The starting design is a 121-residue nanobody directed at the small ribosomal subunit protein eS17 of Picrophilus torridus.

Target sequence: MGSIRPSNIKRIAEEIVDNNPGIFNEDFENNKKILSEMLKNSVTKKTMNAIAGYVTRYILKKKSKEKSEMEQLGLA

Starting nanobody: QVQLVETGGGLVQPGGSLRLSCTASGFTFSSSFMNWVRQAPGKGLEWLSSILGSGSPITYADSVKGRFTISRDNAKNTLYLQMNSLQPDDTAVYFCARREITPDLELHTYWGQGTQVTVSS

All structures and binding outcomes here are predicted by computation, not measured. Residues are numbered sequentially along each chain, not by an antibody scheme, and every edit is to the binder.

The binder's CDR3 loop supplies much of the interface. Its Ile101 nestles against target Ile12, Ile16, Met38 and Leu39, with Pro103, Leu105, Glu106 and Leu107 extending the contact. In CDR1, Phe33 rests on target Ile23 and Met38, while Leu52 in CDR2 lies along the target helix bearing Lys33, Ile34 and Glu37.

Binder Thr102, in CDR3, has no lasting contact with the target. Where does Thr102Asp land relative to the running best, here the starting design?

Result: Below it in predicted binding. The candidate cannot be placed reliably on the target, so contacts do not explain the drop.

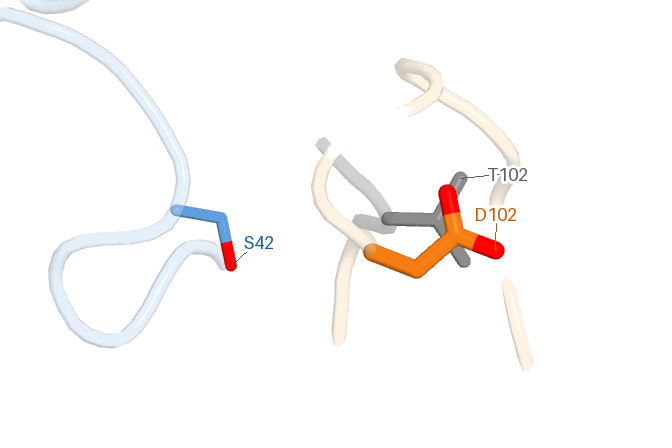
Thr102Asp near target Ser42, with the old side chain in gray, the new one in orange and target residues in blue. Here and below, any dashes link polar atoms that lie close in one sampled model; the description keeps to bonds found in a majority of the models.

Does binding survive Leu52Gly intact, given that this CDR2 leucine leans on target Lys33, Ile34 and Glu37?

Result: Yes, predicted binding is about the same, and the edit is not kept. The new geometry is uncertain, but the leucine seems dispensable.

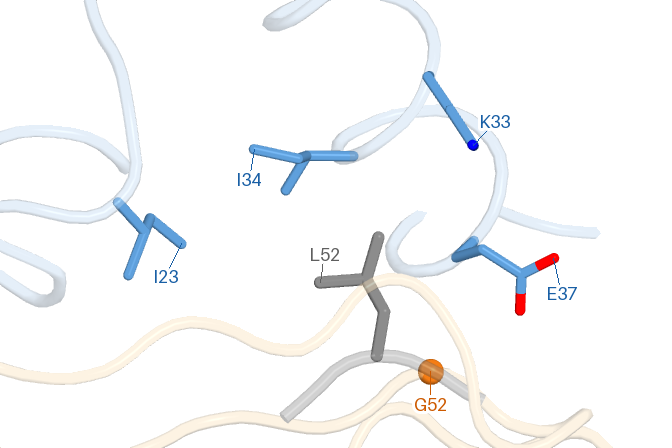
Leu52Gly with target Ile23, Lys33, Ile34 and Glu37.

Binder Gly53 makes a backbone hydrogen bond to target Glu37, and Pro103 meets target Ser42. Binder Leu105 covers target Ile4, Asn8, Ile9 and Ile12, with a backbone hydrogen bond to Arg11. Do Gly53Asp, Pro103Ile and Leu105Phe make the binder stick better?

Result: No, modelled binding worsens, and no dependable pose emerges. An aspartate near target Glu37 could be repelled, though no edit can be singled out.

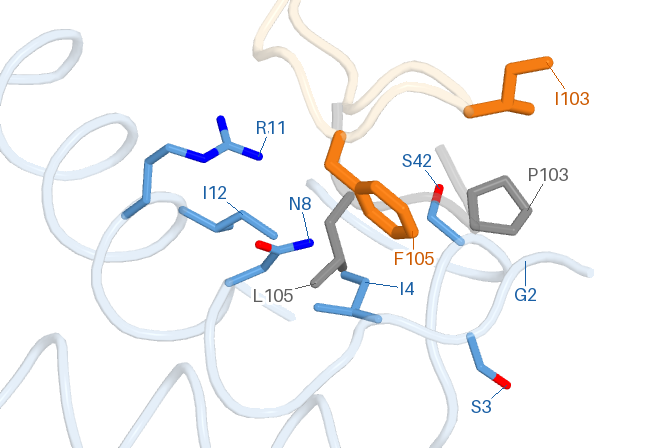
Leu105Phe and Pro103Ile with target Ile4, Asn8, Arg11, Ile12 and Ser42.

Binder Arg99, in CDR3, only grazes target Asn19, Asn20 and Met38. After Arg99Thr, does the binder attach better?

Result: No, it is predicted to attach about as before, so the starting design stays. The placement is unclear, but the arginine probably contributes little.

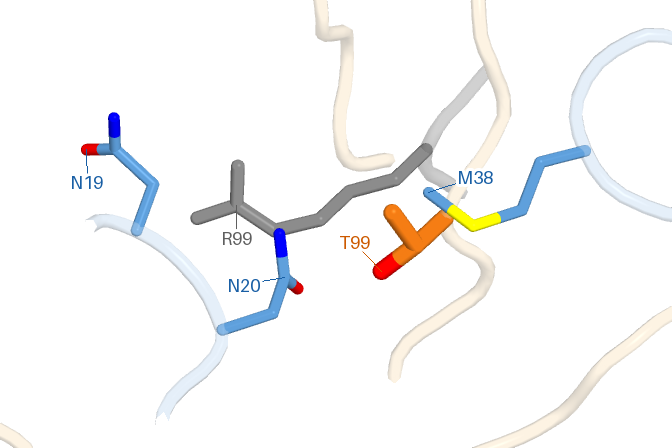
Arg99Thr with target Asn19, Asn20 and Met38.

Is Leu107Tyr, which changes a CDR3 residue resting on target Glu15 and Asn19, worth synthesizing for tighter binding?

Result: No, it is expected to bind worse. A larger, rigid ring may fit poorly against this helix, although there is no trustworthy pose to confirm that.

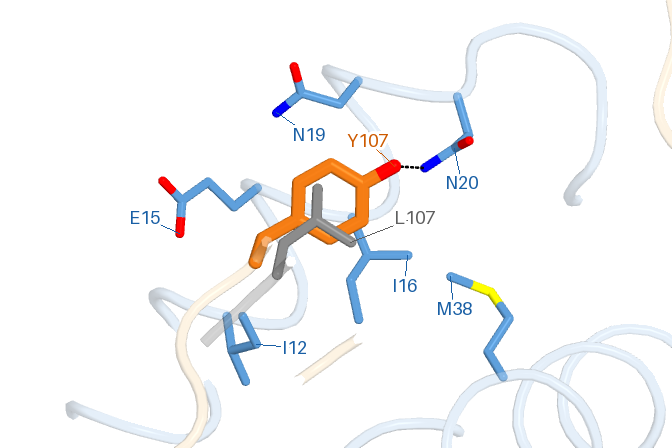
Leu107Tyr with target Ile12, Glu15, Ile16, Asn19, Asn20 and Met38.

Binder Ile101 sits on the hydrophobic patch around target Ile12 and pairs backbones with target Met38. Binder Pro103 touches target Ser42, and Glu106 forms a salt bridge with target Arg11 while lying near the like-charged Glu15. With Ile101Pro, Pro103Phe and Glu106Asp, does the candidate bind more or less avidly?

Result: Less avidly, by prediction, and its contacts are uncertain. Proline restricts the backbone and lacks an amide hydrogen, so adding one and removing another may reshape CDR3. The shorter aspartate might also reach target Arg11 less easily.

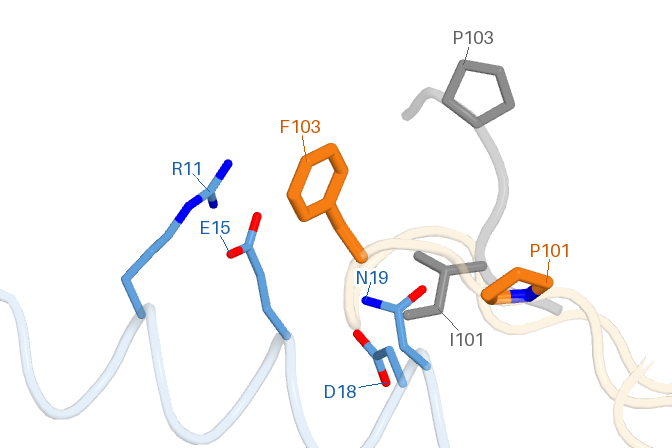
Ile101Pro and Pro103Phe, with the old binder laid onto the new pose, near target Arg11, Glu15, Asp18 and Asn19.

Binder Leu105 lies by target Ile4 and Ile12, Glu106 pairs with target Arg11, and Leu107 meets target Glu15 and Asn19. Where does a candidate with Leu105Met, Glu106Lys and Leu107Asn land?

Result: On par with the running best in predicted binding, so it is set aside. Its pose is unresolved, but tolerance of a charge reversal suggests that the salt bridge is not essential.

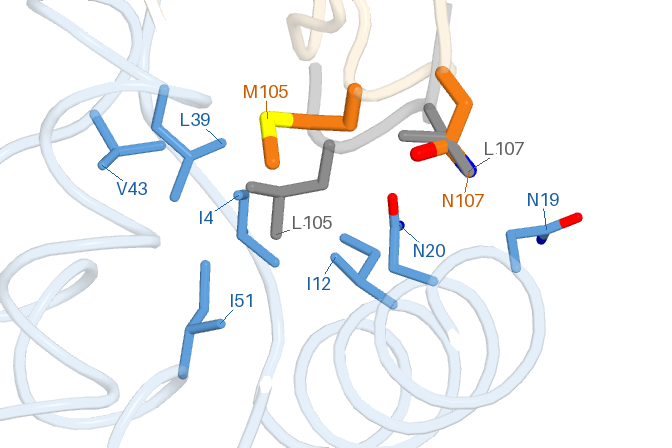
Leu105Met and Leu107Asn with target Ile4, Ile12, Asn19, Asn20, Leu39, Val43 and Ile51.

Binder Leu52 lies along the target helix at Ile34, Arg99 brushes target Asn19, Asn20 and Met38, and Thr109 in CDR3 has no stable contact. Does binding survive Leu52Gly, Arg99Thr and Thr109Ile together?

Result: Yes, and it is predicted to improve, making this the running best. Ile109 now rests on target Asn19 and Thr99 on target Met38. Gly52 hardly reaches target Glu37, but binder Phe33 gains target Ile34 and Glu37, and binder Pro57 also gains Glu37. Binder Thr59 loses target Gly22, and binder Ile101 loses its backbone bond to target Met38.

Smaller side chains may let neighbors settle closer. Leu52Gly and Arg99Thr were each neutral alone, so the gain could come from Thr109Ile or from the combination.

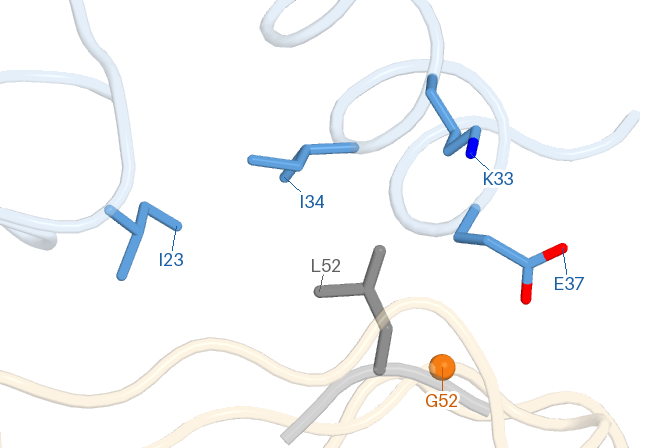
Leu52Gly in the combined candidate, with target Ile23, Lys33, Ile34 and Glu37.

Binder Asp104, in CDR3, just skims target Arg11. Does Asp104Gly make the binder stick better?

Result: No, computed binding stays roughly where it was, and the edit is left out. Gly104 has no persistent contact. Binder Ser31 gains packing against target Lys40, perhaps offsetting the loss of target Met38 from Thr99 and target Ile4 from Leu105.

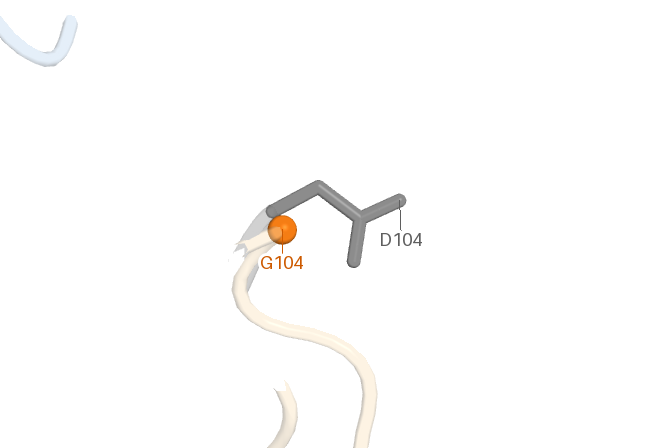
Asp104Gly, with no target residue close enough to be drawn.

Binder Pro103 sits against target Ser42. After Pro103His, does the binder attach better?

Result: No, about as before in the prediction, so proline stays. The histidine keeps target Ser42 and also reaches Met1, but a chain end is often mobile and may offer little grip.

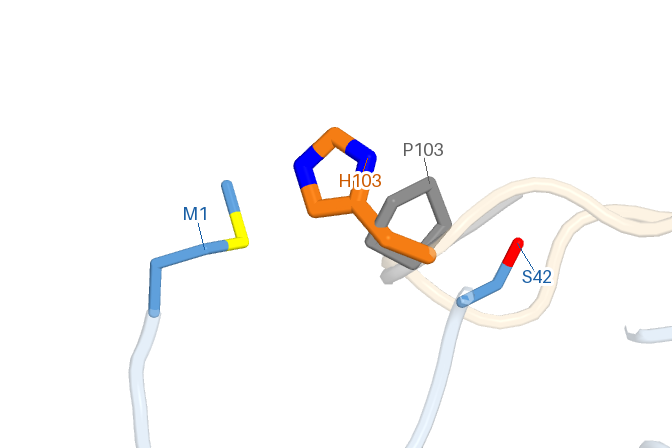
Pro103His with target Met1 and Ser42.

Is Ile101Val worth synthesizing, given that this CDR3 isoleucine contacts target Ile12, Ile16, Met38 and Leu39?

Result: Yes, likely so: predicted binding improves, and it becomes the running best. Val101 gives up target Met38, keeps Ile12, Ile16 and Leu39, and gains a backbone hydrogen bond to Ser42. Binder Leu107 now reaches target Ile16 too. Valine is still branched and hydrophobic but one carbon smaller, which may seat the loop more snugly.

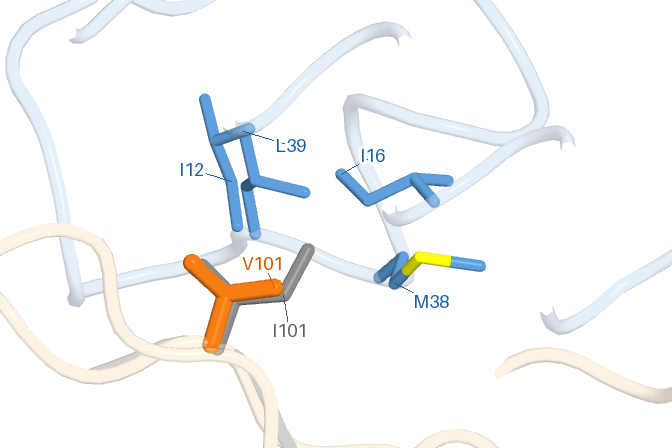
Ile101Val with target Ile12, Ile16, Met38 and Leu39.

In the running best, Ser31 in CDR1 has no regular partner, Asp104 skims target Arg11, and Glu106 only brushes target Arg11 and Ile12. With Ser31Asp, Asp104Gly and Glu106Thr, does the candidate bind more or less avidly?

Result: About equally, as modelled, and it is not adopted. Asp31 lightly touches target Glu37, Lys40 and Asn41, while Gly104 grazes target Arg11 and Thr106 target Ile12. Binder Thr59 loses target Ile34. The edited positions may be too peripheral to matter much.

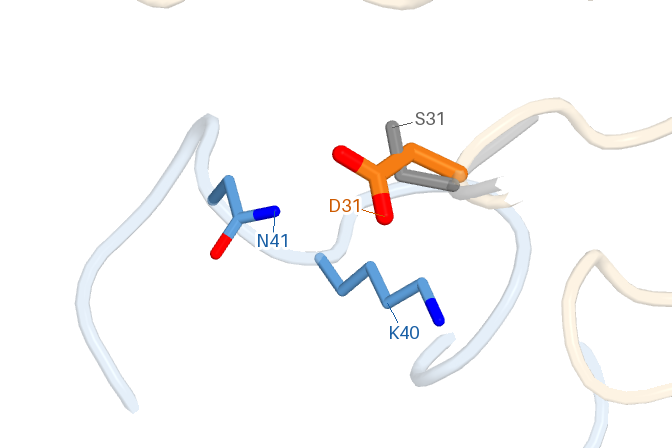
Ser31Asp with target Lys40 and Asn41.

Where does Asp104Glu, which lengthens the acidic side chain skimming target Arg11, land relative to the running best?

Result: On par in predicted binding, so aspartate stays. The extra reach apparently adds little, since contact with target Arg11 remains faint. Binder Ile109 also loses target Asn19.

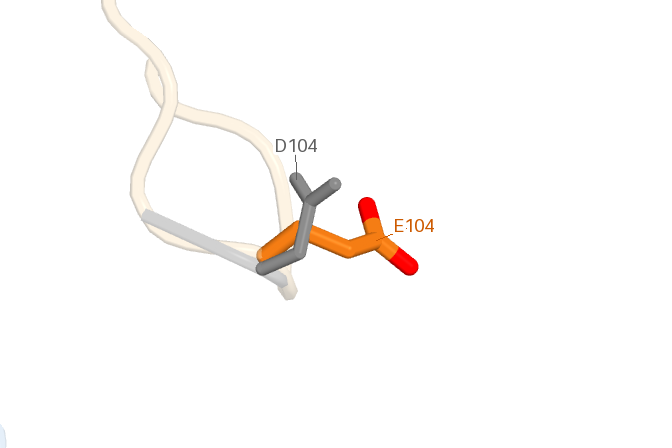
Asp104Glu, with no target residue near enough to show.

Binder Ser31 lacks a firm contact, Thr102 now grazes target Ser42, and Glu106 brushes target Arg11 and Ile12. Does binding survive Ser31Asp, Thr102Asp and Glu106Thr intact?

Result: Yes, it is predicted to hold about level, and the running best stands. Asp31 is marginally in touch with target Glu37, Lys40 and Asn41, Asp102 with target Ser42, and Thr106 with target Ile12. Thr102Asp hurt the starting design, so its cost seems to depend on the surrounding sequence.

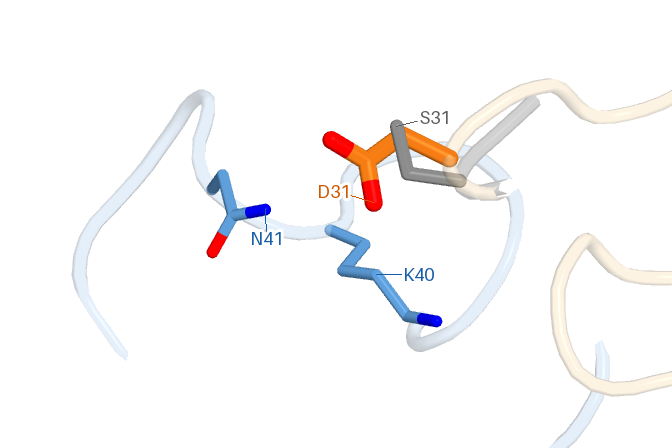
Ser31Asp in this candidate, beside target Lys40 and Asn41.

Neither binder Ser31 nor Glu100 in CDR3 holds a steady contact, and Asp104 just reaches target Arg11. After Ser31Asp, Glu100Tyr and Asp104Gly, does the binder attach better?

Result: Yes, it is predicted to attach better, and all three edits are kept. Asp31 lightly touches target Lys40 and Asn41, Tyr100 target Ser42, and Gly104 target Arg11. Such slight contacts do not explain the gain. Glu100Tyr is a plausible contributor, since the other two appeared in a neutral candidate, but it was never tried alone.

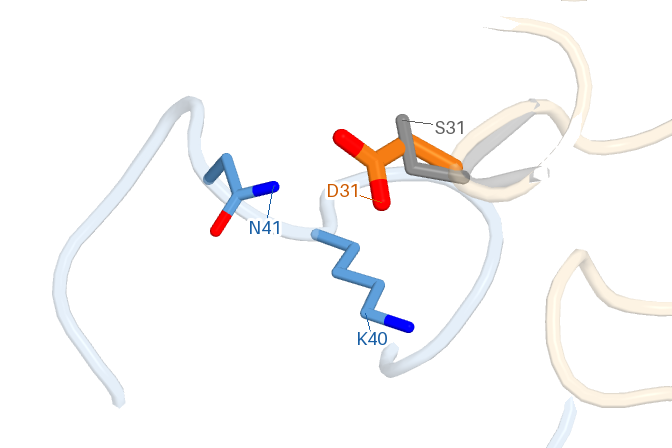
Ser31Asp shown against target Lys40 and Asn41.

This last candidate is the overall best, carrying Ser31Asp, Leu52Gly, Arg99Thr, Glu100Tyr, Ile101Val, Asp104Gly and Thr109Ile. It is predicted to bind far better than the starting design, with moderate confidence in the modelled interface.

Final nanobody: QVQLVETGGGLVQPGGSLRLSCTASGFTFSDSFMNWVRQAPGKGLEWLSSIGGSGSPITYADSVKGRFTISRDNAKNTLYLQMNSLQPDDTAVYFCARTYVTPGLELHIYWGQGTQVTVSS

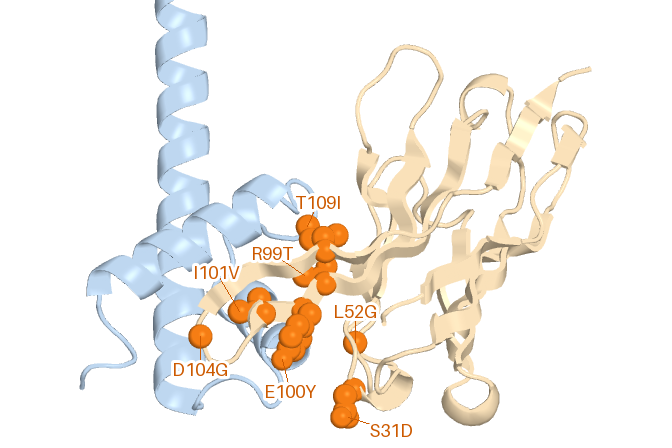
The whole final complex, with the target in pale blue, the binder in pale orange and side chains that differ from the start as orange spheres.

What does this target want from a binder? The predictions favor compact hydrophobic side chains along CDR3. Binder Val101, the only edit to help in isolation, covers target Ile12, Ile16 and Leu39. Leu105 meets target Ile4, Asn8 and Ile12, Leu107 meets target Glu15, Ile16 and Asn19, and Ile109 adds to the packing at target Asn19. Around the target helix running through Ile34 and Met38, the favored arrangement has the binder's aromatic Phe33, Pro57 and small residues at 52 and 99. Backbone hydrogen bonds tie binder Gly53, Val101 and Leu105 to target Glu37, Ser42 and Arg11, respectively.

Binder Asp31, Tyr100 and Gly104 are favored as a set, while charge pairing with target Arg11 appears optional. Judged on the starting design, the predictions discourage tyrosine at binder position 107, aspartate at 102 on its own, and the combinations that put a bulky hydrophobic residue at 103 alongside either Asp53 and Phe105 or Pro101 and Asp106.